Designing a minibinder against proteasome assembly chaperone 2

The starting design is a 79-residue minibinder that lays its β-strands against loops of proteasome assembly chaperone 2 from [Candida] intermedia. Every structure here, and every gain, loss or tie, is a computational estimate rather than a measurement.

Target: MPLDCLTGSVLVVPSISIANIPQLASDLLIHTLNFSKVDSLSDKYLYPFASPVDYTDKPSDGISLGLEVYYSKENNLTILHQRSPLMPGFAAAHVEEVLVPFIKEGKFNHVVFLSLSDAGLVEHIAPGGISIYTNEDILSDGLTKLHISESDIQPLAKSPGSGSKYEEALVKSLAASTNLSIFVSYVYEGDNFYDAQLLASKVAGVLNVFPKAWKTPVSWFGVYGDKPAPLAIEEGMYG

Starting design: GATTRTLEAVDDDGDVVETVTTIARIVEDDGERYLDAIVTFSGDVDPDLLEEPKHIPGLEEARYDEENNELILRFRNRL

The binder's first two strands bring L7, A9 and V20 against the target's F90, while binder R5 forms a salt bridge with target D43. Binder T22, A24, L35, A37, V39 and L71 cover the target's stretch from Y47 to A50, and loop residues add further contacts. Each variant carries substitutions in the binder and is compared with the working design, the best so far.

1. Problem: Binder A9 rests on target G89 and F90, I56 on target Y47, F49 and P85, and L79 on target P52, while A62 grazes target M237. What do A9S, I56P, A62G and L79V do together? Solution: The variant underperforms in silico and is dropped. Its placement is too uncertain to read contacts from. Lost nonpolar surface or an altered backbone could be responsible.

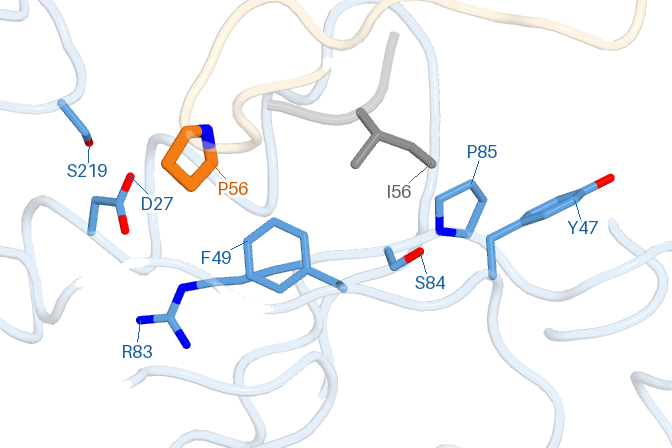
I56P near target Y47, F49 and P85, with the variant overlaid on the earlier pose, the old side chain gray, the new one orange and target residues blue. Only one of the repeated predictions is pictured each time, with dashes for its possible hydrogen bonds; the text goes by what most predictions agree on, which may be fewer bonds.

2. Problem: Binder L49 meets target P88, L79 meets target P52, E8 brushes target F90, and D15 has no lasting contact. How does a variant with E8D, D15E, L49P and L79I fare? Solution: It underperforms in silico, so the starting design stays. No reliable pose emerges. Proline may distort the binder's loop, but the cause is unresolved.

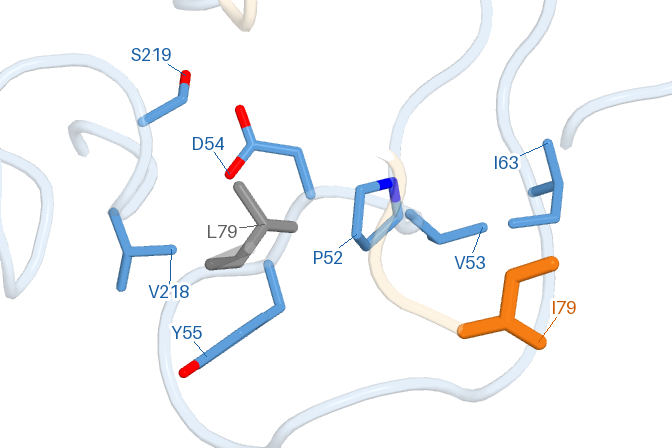
L79I near target P52 and I63, with the variant overlaid on the earlier pose.

3. Problem: Binder H55 lightly touches target N20, F75 skims target P48 and F49, and N77 lies against target S51. What follows from H55R, F75K and N77S? Solution: This variant outperforms in silico by a wide margin and becomes the working design. R55 grazes target S17 and P85, K75 hydrogen-bonds to the backbone of target P48, and S77 brushes target A50. The binder moves, bringing its F41 onto target Y47 and M87, while its P53 leaves target Y47 and its I56 leaves target F49 and P85. The new seating may explain the gain, which belongs to the substitutions as a group.

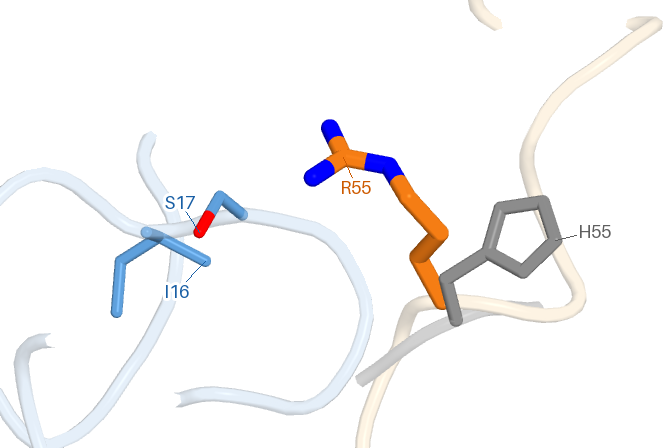
H55R beside target I16 and S17, with the old binder overlaid on the new pose.

4. Problem: Binder T22 touches target P48 and M87, and K75 has its hydrogen bond to target P48. What happens with T22I and the reversion K75F? Solution: The pair outperforms in silico and is carried forward. I22 sits against target M87, and F75 against target Y47. Binder I56 regains target P85, although V20 loses target M87 and V39 loses target Y47. Nonpolar side chains plausibly suit the methionine and the tyrosine ring, and the lysine's hydrogen bond appears dispensable.

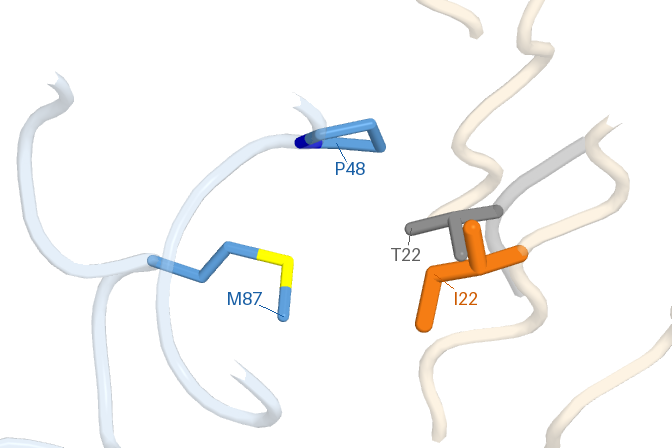
T22I with target P48 and M87.

5. Problem: Binder P57 nestles among target F49, P85, M237, Y238 and G239. E8 only skims target F90, and K54 has no persistent partner. What is the effect of E8L, K54L and P57G? Solution: The variant underperforms in silico and is set aside. Neither leucine adds a contact, and G57 merely grazes target G236 and G239. Binder L35 and V39 pick up target P48 and Y47, respectively, but this probably cannot make up for the proline ring's packing and rigidity.

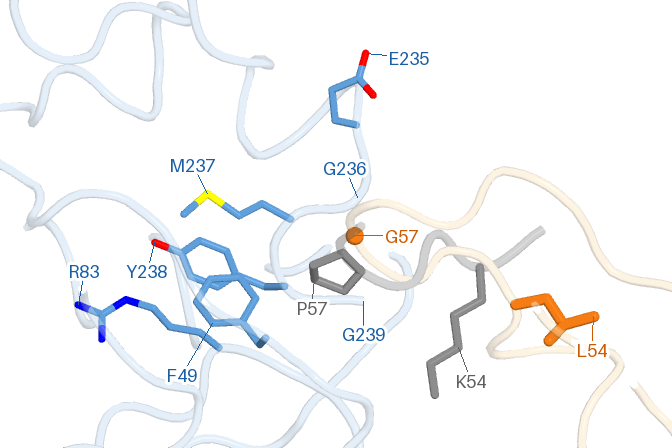
P57G and K54L near target F49, R83 and E235 through G239.

6. Problem: Binder A9 touches target F90, E18 skims target P88 through F90, L35 meets target F49, and F75 meets target Y47. How do A9M, E18L, L35V and F75Y change things? Solution: They underperform heavily in silico and are discarded. M9 reaches target G89 as well as F90, and Y75 adds a hydrogen bond to the backbone of target P48. However, L18 and V35 only brush the target, binder V39 loses target P48, and binder I56 loses target P85. The new contacts may come at the expense of the surrounding fit.

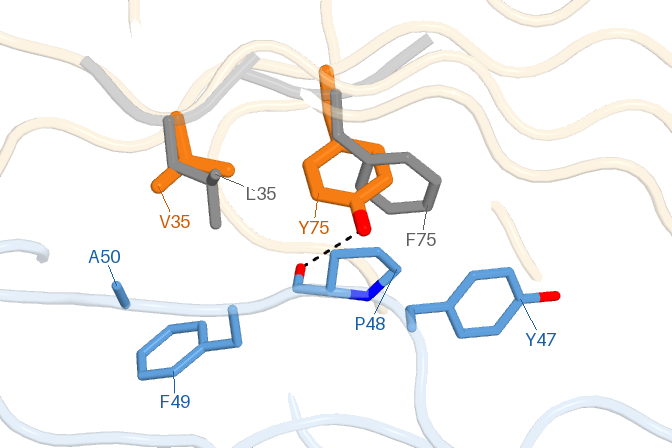
F75Y and L35V against target Y47, P48, F49 and A50.

7. Problem: Binder L79 now lies on target A50 and I63, E18 skims target P88 through F90, and neither A24 nor E32 holds a contact. What comes of E18M, A24K, E32Q and L79I? Solution: The variant outperforms in silico and takes over as the working design. K24 reaches target P48, I79 keeps the leucine's partners, M18 grazes target P88, and Q32 stays clear. The lysine's long aliphatic stem may supply useful packing, and removing negative charge may help too. L79I also appeared in variant 2, so it does not guarantee a gain.

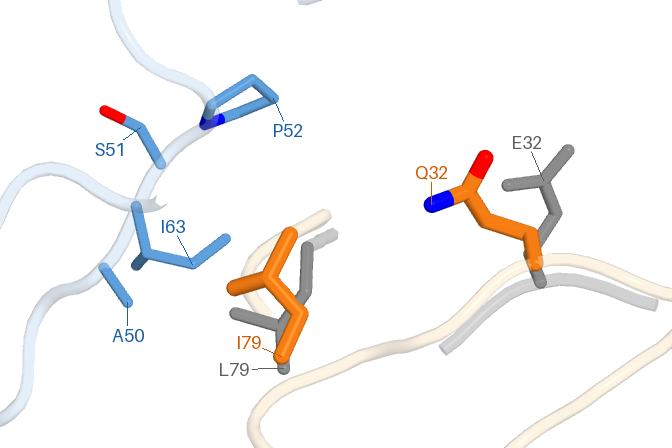
L79I and E32Q, shown with target A50, S51, P52 and I63.

8. Problem: Binder L7 fits against target K44, Y45 and F90, with V20 on target M87 and F90. Where do L7R and V20L lead? Solution: The pair underperforms badly in silico and is rejected. L20 keeps the valine's partners, but R7 retains only target F90. As the binder shifts, its A9 leaves target G89 and its K24 leaves target P48. Arginine probably suits this aromatic patch poorly, especially beside the positive charge of target K44.

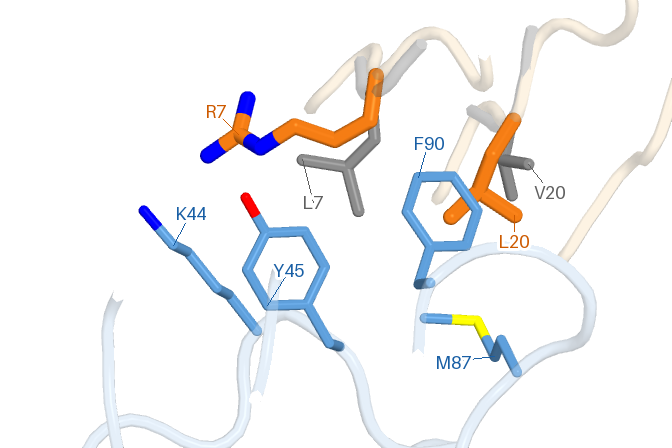
L7R and V20L among target K44, Y45, M87 and F90.

9. Problem: Binder A37 sits against target P48, and I79 against target A50 and I63. What results from A37V and I79Y? Solution: In silico the variant underperforms by a large margin, and it is not kept. The binder adopts a different pose, with V37 still on target P48 but Y79 without a stable contact. Either larger side chain could be too bulky for the previous fit.

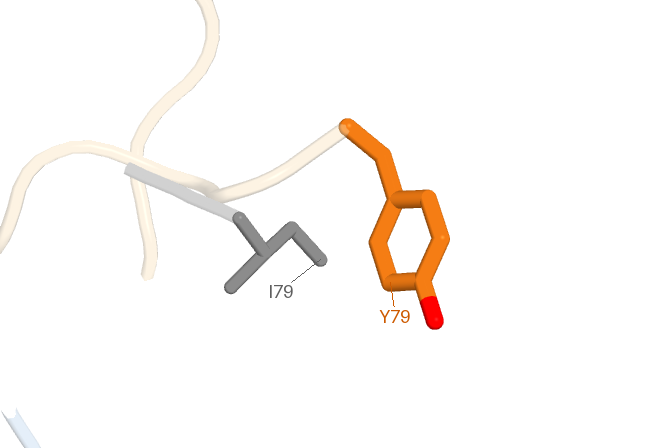
I79Y, with the old binder overlaid on the new pose and no target residue near enough to draw.

10. Problem: Binder L7 contacts target K44, Y45 and F90, and nearby A9 contacts target G89 and F90. How do L7F and A9N compare? Solution: They underperform in silico, leaving the working design unchanged. F7 keeps the leucine's partners and adds target M87. N9 stays on target F90 and hydrogen-bonds to the backbone of target G89. These richer contacts do not explain the decline.

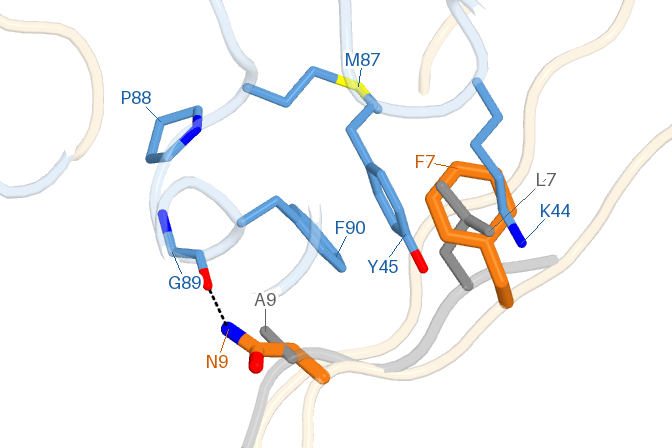
L7F and A9N near target K44, Y45, M87, G89 and F90.

11. Problem: Binder L49 leans on target P88, K54 now on target E235, and F75 on target Y47. What do L49P, K54L and F75Y bring? Solution: The variant underperforms sharply in silico and is dropped. P49 loses hold of the target, L54 only grazes target I16, and Y75 just skims target Y47 and P48. Binder P57 also leaves target P85. This widespread loosening likely outweighs a new hydrogen bond from binder R5 to the backbone of target K44.

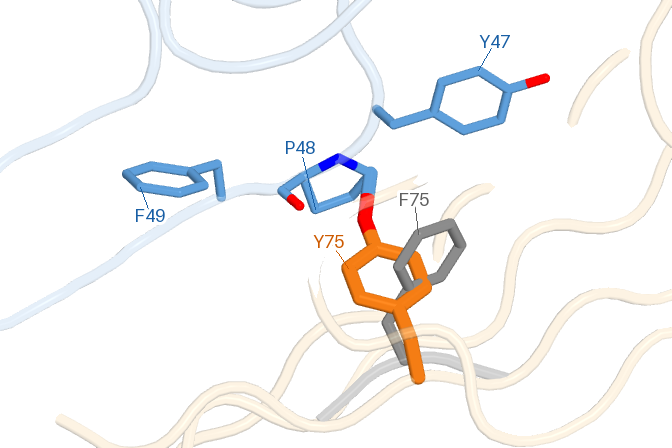
F75Y beside target Y47, P48 and F49.

12. Problem: Binder L73 and F75 both cover target Y47, A9 touches target G89 and F90, and V20 touches target M87 and F90. What happens under A9I, V20L, L73G and F75H? Solution: The set underperforms severely in silico and is abandoned. The model cannot place the binder with confidence. Glycine removes a side chain and tends to destabilize strands, while histidine is more polar than phenylalanine, so the surface facing target Y47 may be compromised.

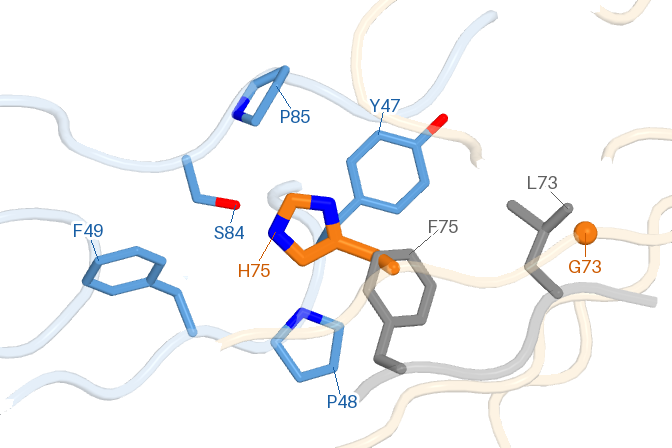
F75H and L73G near target Y47, P48, F49 and P85.

13. Problem: Binder L7 meets target K44, Y45 and F90, L49 meets target P88, and L73 and F75 share target Y47. What is the result of L7Y, L49Y, L73M and F75K? Solution: This variant underperforms in silico and is passed over. Y7, Y49 and M73 keep their predecessors' partners, while K75 trades target Y47 for the backbone hydrogen bond to target P48. Binder P57 slips off target F49 and P85. In line with variant 4, the hydrogen bond may be worth less than the packing it replaces.

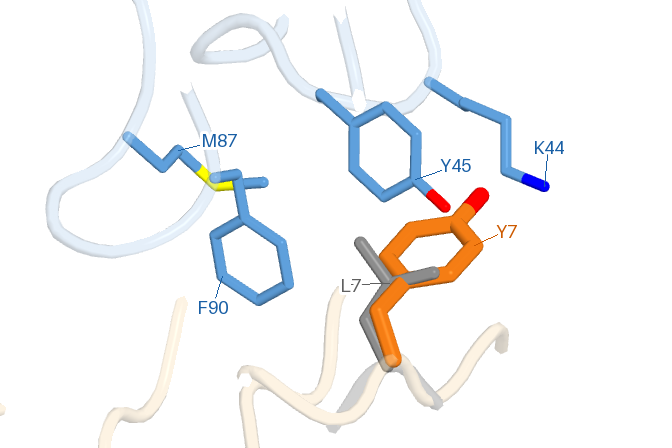
L7Y among target K44, Y45, M87 and F90.

14. Problem: Binder L35 rests on target A50, which S77 also brushes, and R78 hydrogen-bonds to the backbone of target P228. How do L35F, S77L and R78K fare? Solution: The variant performs about the same in silico, so the working design stands. F35 spreads over target P48 through A50, L77 reaches target A50 and I63, and K78 loses the hydrogen bond. The binder shifts, gaining contacts through I22, V39 and E52, but its F41 leaves target M87 and P88 and its I56 leaves target Y47. Gains and losses seem to cancel.

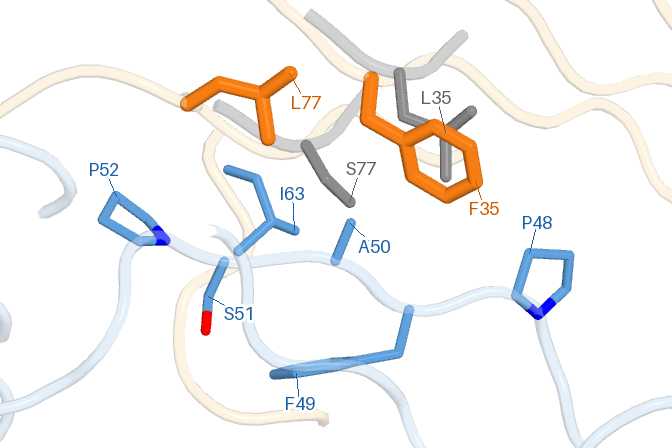
L35F and S77L along target P48 through P52 and I63.

15. Problem: Binder L7 lies against target K44, Y45 and F90, E8 grazes target F90, and I56 touches target Y47. What follows from L7I, E8M and I56S? Solution: A steep drop follows, and the variant is discarded for underperforming in silico. I7 loses target K44, M8 adds nothing, and S56 touches target Y47 and P85. The binder shifts, and its P57 leaves target P85. Isoleucine's earlier branching may fit less well at position 7, and serine offers little nonpolar surface.

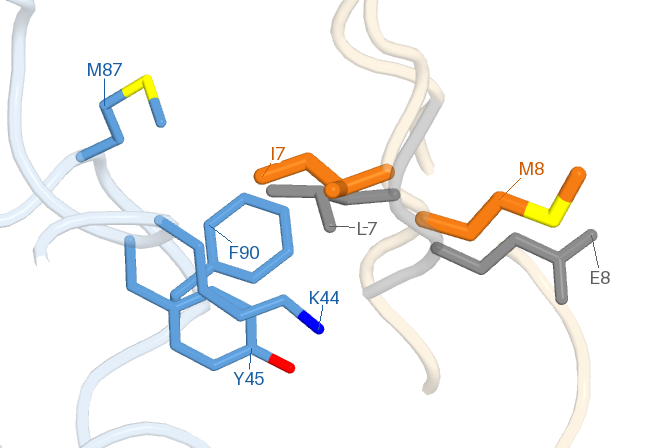
L7I and E8M near target K44, Y45, M87 and F90.

16. Problem: Binder A9 sits on target G89 and F90, K54 on target E235, and S77 lightly on target A50. What do A9N, K54H and S77M do? Solution: The variant roughly ties in silico and is not adopted. N9 keeps the alanine's partners, H54 loses contact, and M77 reaches target P48 and F49. These positions appear tolerant, unless the effects offset one another. That makes L7F the likelier culprit in variant 10.

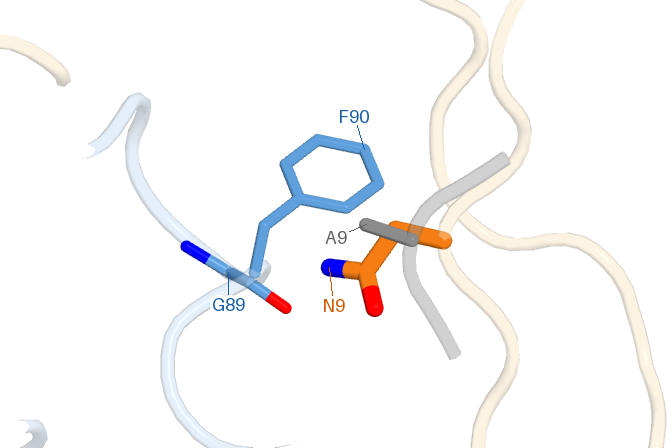
A9N beside target G89 and F90.

17. Problem: Binder I22 touches target M87, and I79 touches target A50 and I63. R55 now lies against target G239, their backbones hydrogen-bonded. What comes of the reversions I22T, R55H and I79L? Solution: Together they underperform greatly in silico and are rejected. T22 moves to target P48, H55 turns to target I18 with a backbone hydrogen bond to target N20, and L79 disengages. The shifted binder gains some contacts, but its F41, I56 and P57 lose target M87, Y47 and F49, respectively. The replaced residues probably help set the pose, though their separate shares are unknown.

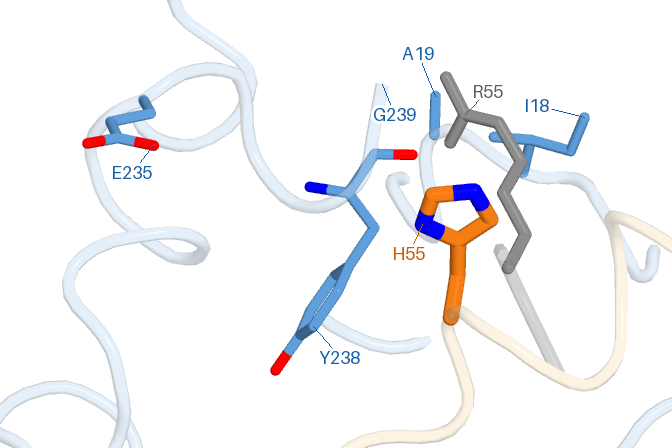
R55H near target I18, A19, E235, Y238 and G239.

18. Problem: Binder L35 meets target A50, L73 and F75 meet target Y47, and D30 has no regular contact. How does a variant with D30Y, L35I, L73F and F75Y compare? Solution: It underperforms by a wide margin in silico and is not kept. Y30 stays clear, while I35 and F73 keep their partners. Y75 leaves target Y47 for P48 through A50, hydrogen-bonding to the P48 backbone. The binder shifts and makes some new contacts, but its F41, P57 and I79 lose target M87, P85 and A50, respectively. Every variant containing F75Y falls far behind, which suggests that the hydroxyl disturbs the fit, although it is never tested alone.

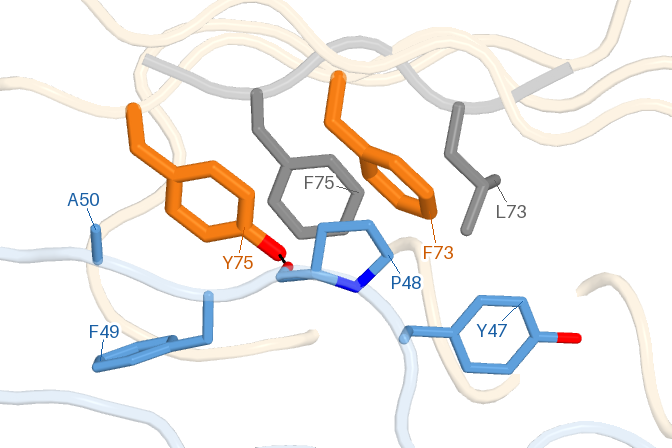
F75Y and L73F near target Y47 through A50, with the old binder overlaid on the new pose.

The best design overall is variant 7, which carries E18M, T22I, A24K, E32Q, H55R, N77S and L79I. It far outperforms the starting design in silico, and its interface is predicted with confidence.

Final design: GATTRTLEAVDDDGDVVMTVTIIKRIVEDDGQRYLDAIVTFSGDVDPDLLEEPKRIPGLEEARYDEENNELILRFRSRI

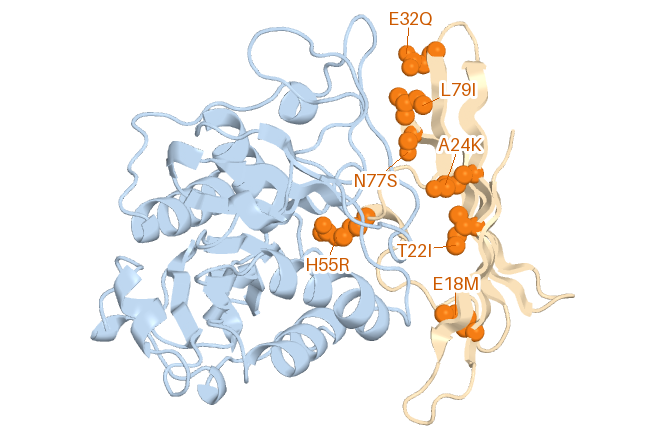
The whole final complex, with the target pale blue, the binder pale orange and side chains that differ from the start as orange spheres.

For this target, the predictions favor a closely fitted, largely nonpolar surface. Binder F41, I56, L73 and F75 surround target Y47, while A37, V39 and K24 cover target P48. Medium-sized aliphatic side chains suit the flanks: binder L7 and V20 at target F90, I22 at target M87, L49 at target P88, and L35 and I79 at target A50. Binder P57 fits between target F49, P85 and the target's C-terminal tail, which binder R55 and G58 hold through backbone hydrogen bonds. Binder positions 9, 54 and 77 appear more forgiving.

Since substitutions always come in groups, the cautions are inferences. The predictions favor keeping leucine at binder position 7 and phenylalanine at 75, and avoiding glycine at 57 or 73, proline at 49 or 56, and added bulk at 37 and 79 together. An extra hydrogen bond or a larger side chain is no assurance of better predicted binding, particularly when packing elsewhere loosens.